The starting design is a 70-residue minibinder that lies across a largely helical face of a DUF551 domain-containing protein from Acinetobacter. All structures and binding outcomes here are computed predictions, with no experiment behind them.

Target sequence: MIDLEQERKDFEEQWKVLGGHLLYVEWTTDHMYSLSATANALSKSDRISLFNAINTAWGLWVVQANQKKSVIDSLKAQLGQLDKVWISVDFMLPNEGEKVLIMIGDEQTVAEKCNVFGFIDVIDREALRTDLITYWMPLPKSPVKEGD

Starting design: MKGFFPGFDPVGLAYLLNIELTEEEEDQLFKFALMLADDNMTEEEEKEVYEKSRKIYKRILEIDEERAKQ

Backbone model:
């Protein structure tokens, strides 16, 4: 769900930039626009034009905001899946000093990439047998604290 | 009104979004166009036209939002 109150603020700033006025309209509880009492000073033709112009423009703004949010959410889900893909050591290696999850034999463990020794066990700091290491992946991020 | 070109009104918005209005909504909007052209329309009738038109705008946006979740 997009934040319609925030979208309203952004839309109204753009509406003003384009030369639109907000004097004659008011925001409704169903997140649309109605004519305000000040619109009685306008001709009927101007009231009709304004009502339709602002609600059509606002409608297109909302449509675009919903489409953008959908794309962003999809990309975030795809990026989350990439963080969980095993990478063959024959295809590429992690950077020097990077701590990663590795497959060694049939087991998973955490190792640090070392250009000299291959992979180093992070607990005992001993070099691991690189001929047994087949895949690696980035470690999951630490649990996020508020504000971090 | 089905031959109406897109504009800044609910029919125009629905057309741009490829949303089909109900027959009732199309009849209402056609009736509203005739009323708005009538010099004898009262202020109360004009206010009701805007209120009902706004609800059609809202329904169009609700349909678009639902399509975006799919």
């Amino acid at each position: 769900m997009i934040d319609l109150e925030q979208e309203r603020k952004d839309f109204e700033e753009q509406w003003k930039v384009l030369g639109g006025h907000l004097l004659y309209v008011e925001w409704t509880t169903d997140h649309m626009y109605s004519l305000s009492a000040t619109a009685n000073a306008l001709s009927k033709s101007d009231r009709i034009s304004l009502f339709n112009a602002i609600n059509t423009a606002w409608g297109l703004w909302v449509v675009q905001a919903n489409q953008k949010k959908s794309v962003i959410d999809s990309l975030k889900a795809q990026l989350g899946q990439l963080d969980k893909v095993w990478i063959s050591v024959d295809f590429m290696l992690p950077n020097e000093g990077e701590k990663v999850l590795i497959m060694i034999g049939d087991e998973q463990t955490v190792a640090e990439k070392c250009n000299v020794f291959g992979f180093i066990d992070v607990i005992d700091r001993e070099a691991l047998r690189t001929d047994l290491i087949t895949y690696w992946m980035p470690l999951p991020k630490s649990p996020v604290k508020e504000g971090d | 009104m089905k031959g109406f070109f897109p504009g800044f009104d609910p029919v125009g918005l629905a057309y741009l979004l490829n949303i089909e209005l109900t027959e009732e909504e199309e009849d209402q909007l056609f009736k509203f166009a005739l009323m708005l052209a009538d010099d004898n329309m009262t202020e109360e009738e004009e206010k009701e036209v805007y209120e009902k038109s706004r609800k059609i705008y809202k329904r169009i946006l609700e349909i678009d939002e639902e399509r975006a979740k799919q």

The binder's third helix makes most of the contacts. Its Y50, Y57 and L61 cover a stretch of the target that includes I48, F51, M32 and G59, while its E46 and R54 form salt bridges with target R47 and D30. Alongside, binder F8, L13 and L17 rest on target T56, L60 and V63. This design is the first running best, and each candidate mutates the running best of the moment.

## Candidate 1

How would you describe the impact of F8L+L13I on binding? Negative, by prediction. Binder F8, in a loop, rests on target T56, whereas the smaller leucine only grazes target N52. In the first helix, I13 keeps target L60 and adds T56. Binder Y57 also loses its hydrogen bonds to target N52. Losing the ring's broad surface may matter, but the mutations are not tested separately.

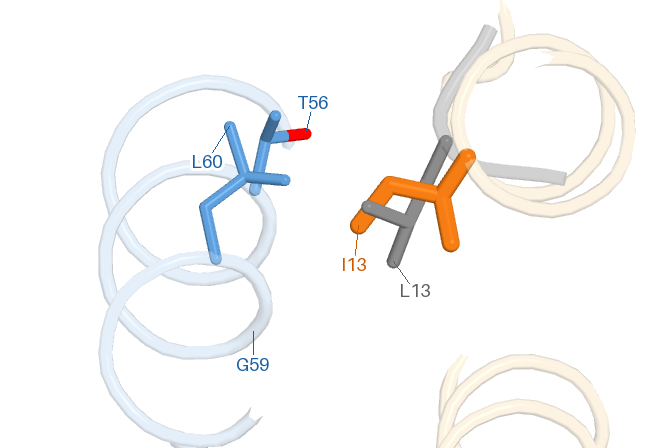
L13I beside target T56, G59 and L60, with the old side chain gray, the new one orange and target residues blue. Each close-up shows one of several predicted models, with close polar atoms joined by dashes; only those that persist from model to model count as bonds in the text.

## Candidate 2

Does the Y57R variant retain less affinity for the target than the running best? Yes, far less is predicted. Binder Y57 lies against target M32, F51, N55 and T56 and hydrogen-bonds to N52 and T56. With arginine, the binder has no reliable placement. A flexible, charged side chain is probably a poor substitute for a ring on this partly greasy patch.

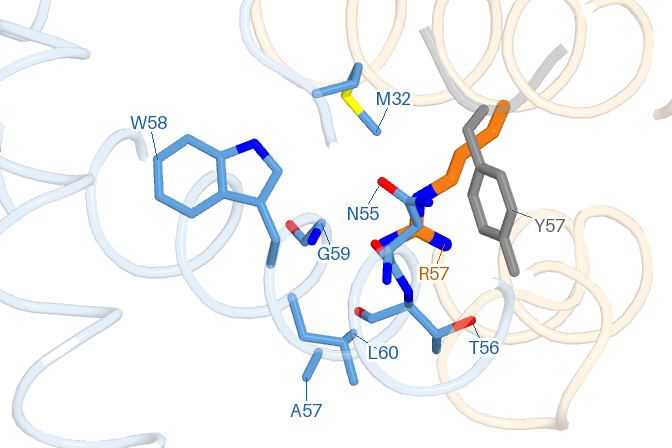
Y57R laid onto the earlier pose, with target M32, N55, T56 and G59 among the residues drawn.

## Candidate 3

I need a binder at least as good as the running best. Does D9N+R54K+Y57W+D64N clear that bar? No, it is predicted to fall short. Binder K54 keeps the salt bridge to target D30, and the asparagines touch what the aspartates did. W57 still covers target M32, F51 and N55, but gives up T56 and the tyrosine's hydrogen bonds. Binder E51 also ends up near the like-charged target D30. The bulkier ring or that repulsion could contribute.

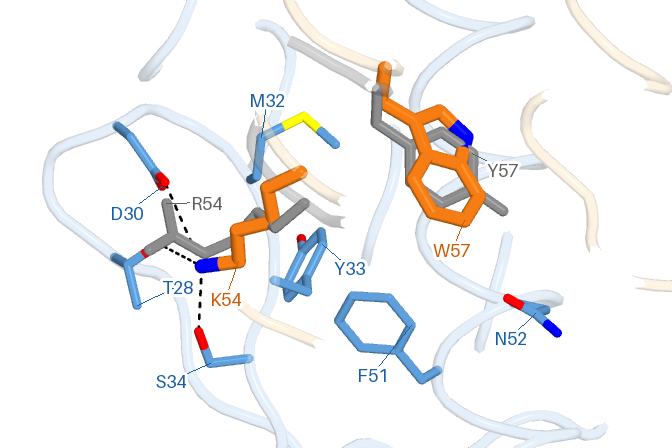
R54K and Y57W near target T28, D30, M32, S34 and F51.

## Candidate 4

How does L61Y rate as a modification to binding? Beneficial, most likely. In the third helix, binder L61 touches target M32 and G59. Tyrosine keeps these, reaches target W58 and hydrogen-bonds to the backbone of target N55. Glycine has no side chain, so G59 plausibly leaves room for the ring. Although binder L36 and D38 lose their backbone hydrogen bonds to target K44, L61Y is carried forward.

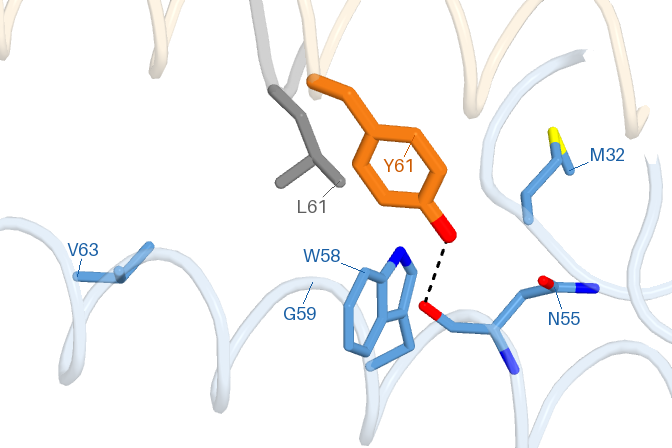
L61Y with target M32, N55, W58, G59 and V63.

## Candidate 5

What is the impact of D39Q+E46Y on binding? Strongly negative, in the prediction. Binder D39, in a loop, has no lasting contact, but E46 pairs with target R47. The variant finds no dependable pose. Both mutations remove negative charge from a region facing the target's positive K44 and R47, which may explain the loss.

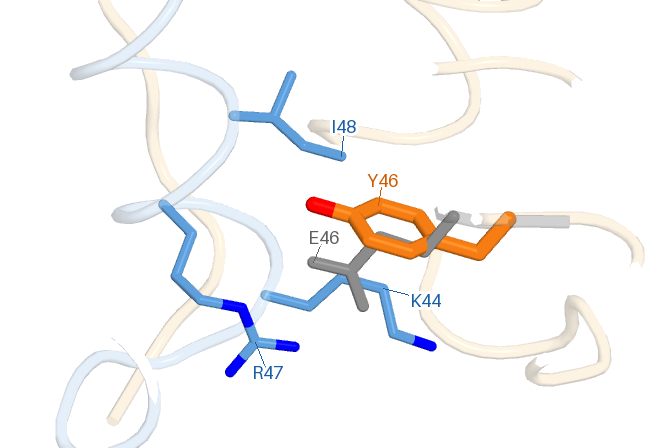
E46Y overlaid on the earlier pose beside target K44, R47 and I48.

## Candidate 6

Does D9H+L36I+E46W+E65K retain less affinity than the running best? Yes, much less is expected. Binder W46 spreads over target L35, K44, R47 and I48, but cannot form the glutamate's salt bridge. H9 loses a backbone hydrogen bond to target T56, I36 loses touch with target K44, and K65 only brushes target M1. A larger footprint at one position evidently does not guarantee a better design.

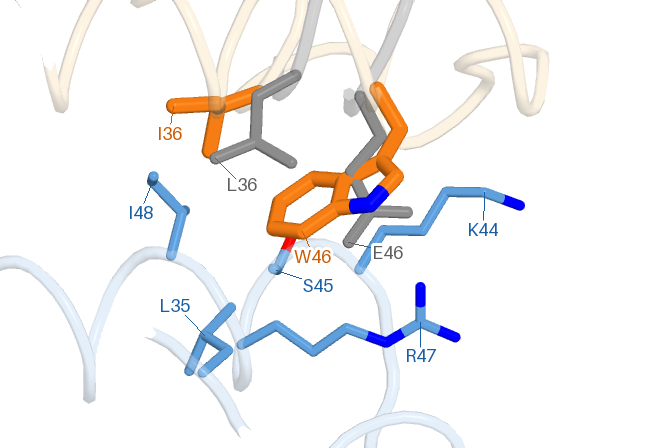
E46W and L36I near target L35, K44, S45, R47 and I48.

## Candidate 7

Is L17F+M41I+E46A+R54K at least as good as the running best? No, it is predicted to fall far short. Before mutation, binder L17 touches target V63, M41 lies on target K44 and I48, and E46 and R54 pair with target R47 and D30. Afterwards, no trustworthy pose emerges. Alanine removes a charge partner, but changes this widespread leave the cause open.

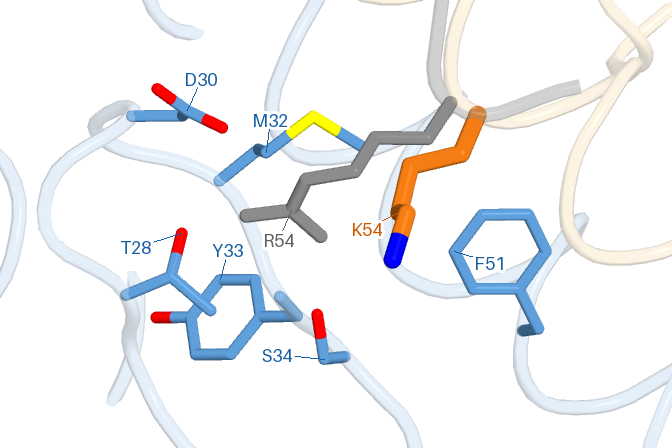
R54K with target T28, D30, M32, Y33, S34 and F51.

## Candidate 8

How does P10A+I56L rate as a modification to binding? Neutral, most likely. Binder P10, early in the first helix, skims target N52 and T56, and alanine skims only T56. Neither isoleucine nor leucine at binder position 56 holds a contact. Such marginal positions plausibly tolerate modest changes. The running best stays as it is.

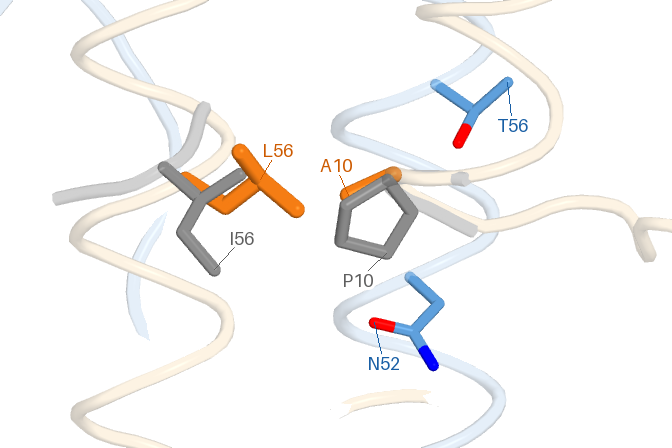
P10A and I56L, with target N52 and T56.

## Candidate 9

How would you describe the impact of L29E+Y57F on binding? Strongly negative, by prediction. Binder position 29, in the second helix, stays clear of the target either way. F57 keeps target M32, F51, N55 and T56, but loses contact with N52 and, lacking a hydroxyl, the tyrosine's hydrogen bonds. Binder F32 gains target I48 and F51 while other contacts slip. These shifts do not clearly explain so large a drop.

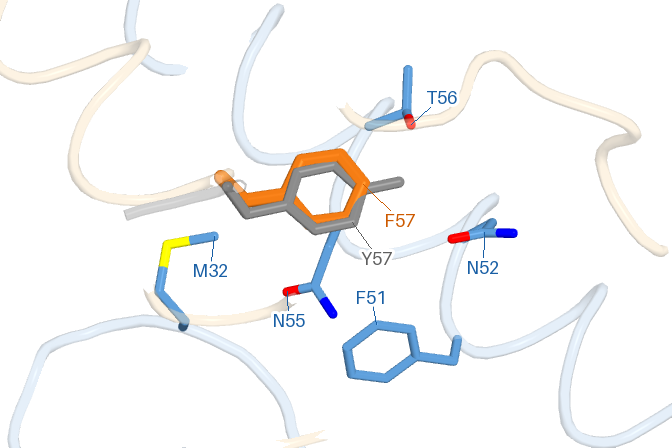
Y57F among target M32, F51, N52, N55 and T56.

## Candidate 10

Does the G12A variant retain less affinity than the running best? Yes, less is predicted. Neither residue at this first-helix position has a steady target contact, yet binder F8 loses its hold on target A57. The added methyl group may nudge the neighbouring loop, an indirect effect that the contacts cannot confirm.

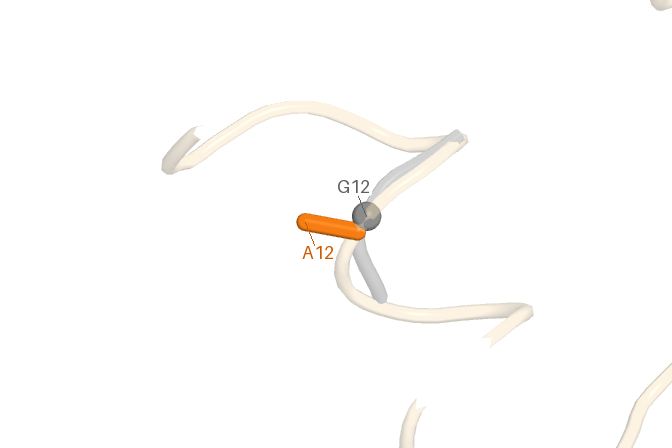
G12A, with no target residue close enough to draw.

## Candidate 11

Does P10A+Y57F at least match the running best? Yes, and it is predicted to surpass it. Binder A10 again only skims target T56. F57 gives up the tyrosine's hydrogen bonds but this time keeps all its packing, on target M32, F51, N52, N55 and T56. The ring therefore seems to matter more than the hydroxyl. Each mutation has appeared before with a different partner and without a gain, so neither earns the credit alone. Both are carried forward.

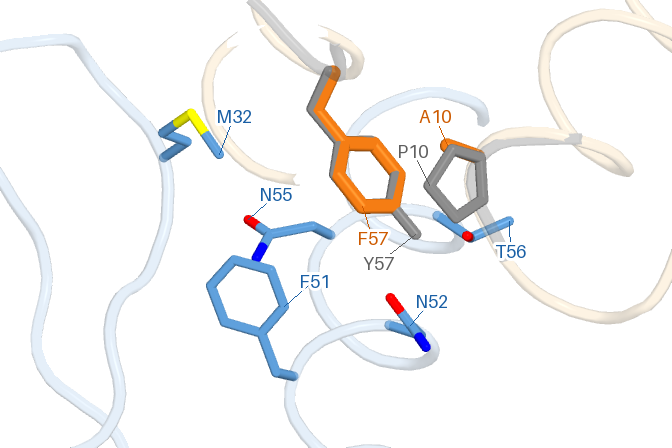
Y57F and P10A near target M32, F51, N52, N55 and T56.

## Candidate 12

How does L13F+M41Y rate as a modification to binding? Very harmful, most likely. Binder L13 fits against target T56, G59 and L60, and the loop residue M41 against target K44 and I48. With rings at both positions, the complex has no convincing arrangement. Crowding at either site is a reasonable guess.

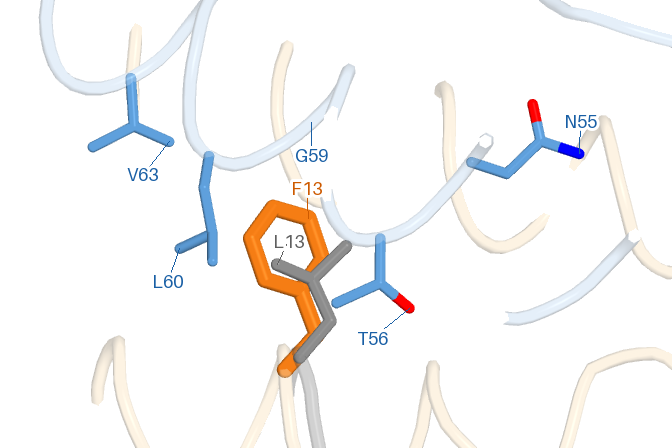
L13F beside target N55, T56, G59, L60 and V63.

## Candidate 13

What is the impact of L13E+Y50F+Y61E+D64E on binding? Strongly negative, as modelled. Binder L13 and Y61 cover target L60, M32, W58 and G59 between them, while Y50 covers target L35, I48 and F51, and D64 touches target V63. The variant cannot be placed reliably. Y50F and D64E are mild swaps, so suspicion falls on the glutamates at 13 and 61, since charges are costly to bury against nonpolar surface.

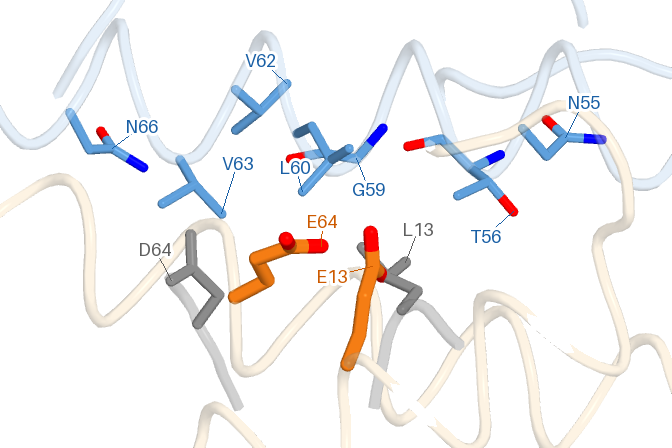
L13E and D64E laid onto the earlier pose near target T56, G59, L60, V63 and N66.

## Candidate 14

Does F8E+L13M+K58Y+Y61W retain less affinity than the running best? Yes, far less is predicted. Binder F8 and L13 share a patch around target T56 and L60, K58 only grazes target D30, and Y61 lies over target G59. No credible pose survives the mutations. Replacing the F8 ring with a charge probably hurts, and the larger residues at 58 and 61 may crowd the interface.

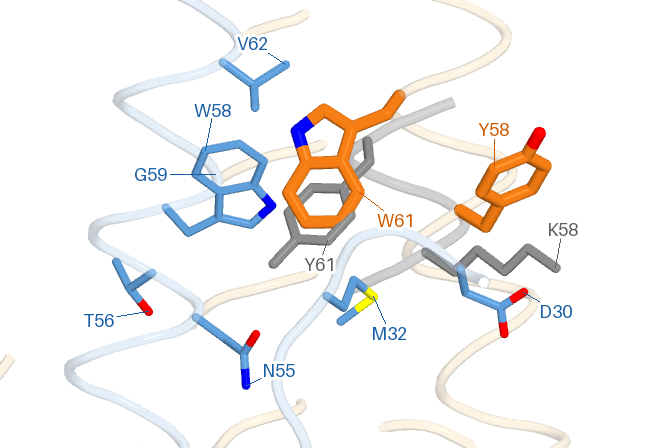
Y61W and K58Y near target D30, M32, N55, W58 and G59.

## Candidate 15

I need a binder at least as good as the running best. Does D9N+L29E+Y61L+A68K clear that bar? Yes, it is expected to exceed it. Binder A68, at the end of the third helix, touches only target N66. The longer lysine adds target Q67 and a hydrogen bond to the backbone of target V63. The restored L61 keeps target M32 and G59, trading W58 and the N55 hydrogen bond for V62. Binder N9 keeps the aspartate's contacts, E29 makes none, and F32 gains target I48 and F51.

The lysine's reach is an appealing explanation, but it is not isolated. This gain includes L29E, part of an earlier large loss, and undoes the once helpful L61Y, which suggests that context matters. All four mutations are carried forward.

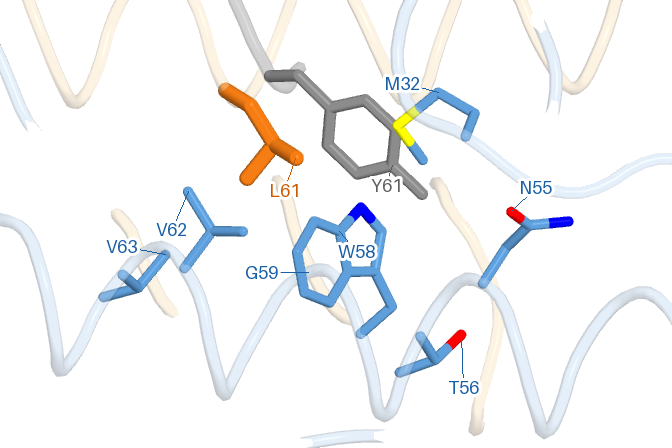
Y61L with target M32, N55, W58, G59 and V62 among the residues drawn.

## Candidate 16

How does L17I+E46T rate as a modification to binding? Harmful, most likely. Binder I17 still touches target V63. E46 has been forming salt bridges with target K44 and R47, whereas the short, uncharged threonine makes no lasting contact. Binder F8 also loses target L60 and its backbone hydrogen bond to target T56. The missing charge pairing is the likeliest cause.

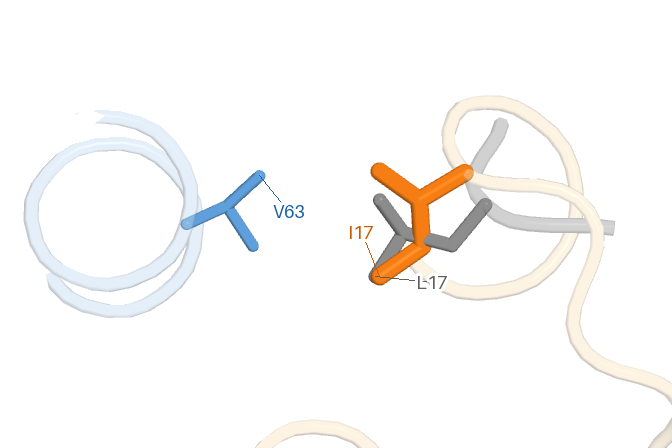
L17I beside target V63.

## What this target wants

The best design overall is candidate 15, predicted to bind far better than the start and with a confidently modelled interface. Its net mutations are D9N+P10A+L29E+Y57F+A68K.

Final design: MKGFFPGFNAVGLAYLLNIELTEEEEDQEFKFALMLADDNMTEEEEKEVYEKSRKIFKRILEIDEERKKQ

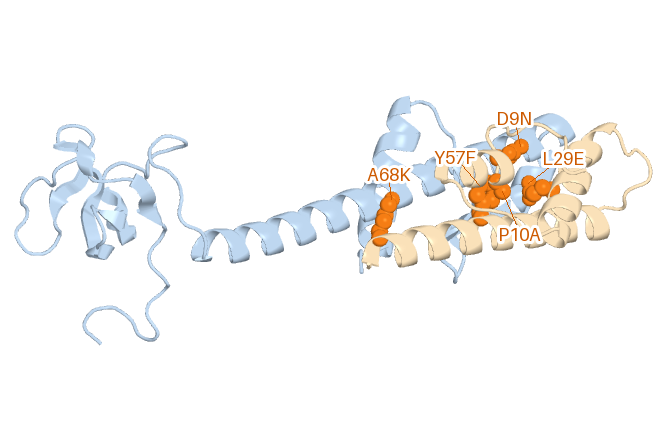
The final complex, with the target pale blue, the binder pale orange and side chains that differ from the start as orange spheres.

The predictions favor a nonpolar core along the binder's third helix. Y50 covers target L35, I48 and F51, helped at I48 by binder F32, M35 and L36. Position 57 suits phenylalanine or tyrosine against target M32, N55 and T56. Position 61 takes leucine or tyrosine over target G59, depending on the rest of the design. Beside this core, the favored binder residues are F8, L13 and L17, on target T56, L60 and V63.

At the edges, the predictions favor binder E46 facing target K44 and R47, binder R54 facing target D30, and binder K68 reaching target V63, N66 and Q67. Every candidate that replaces binder F8, L13, L17, E46 or R54 fares worse, though always with other mutations present.

The predictions argue against charges on the nonpolar patches, most directly arginine at binder position 57, and against giving up the acid at 46. They also disfavor alanine in place of binder G12, which matters despite having no steady contact with the target.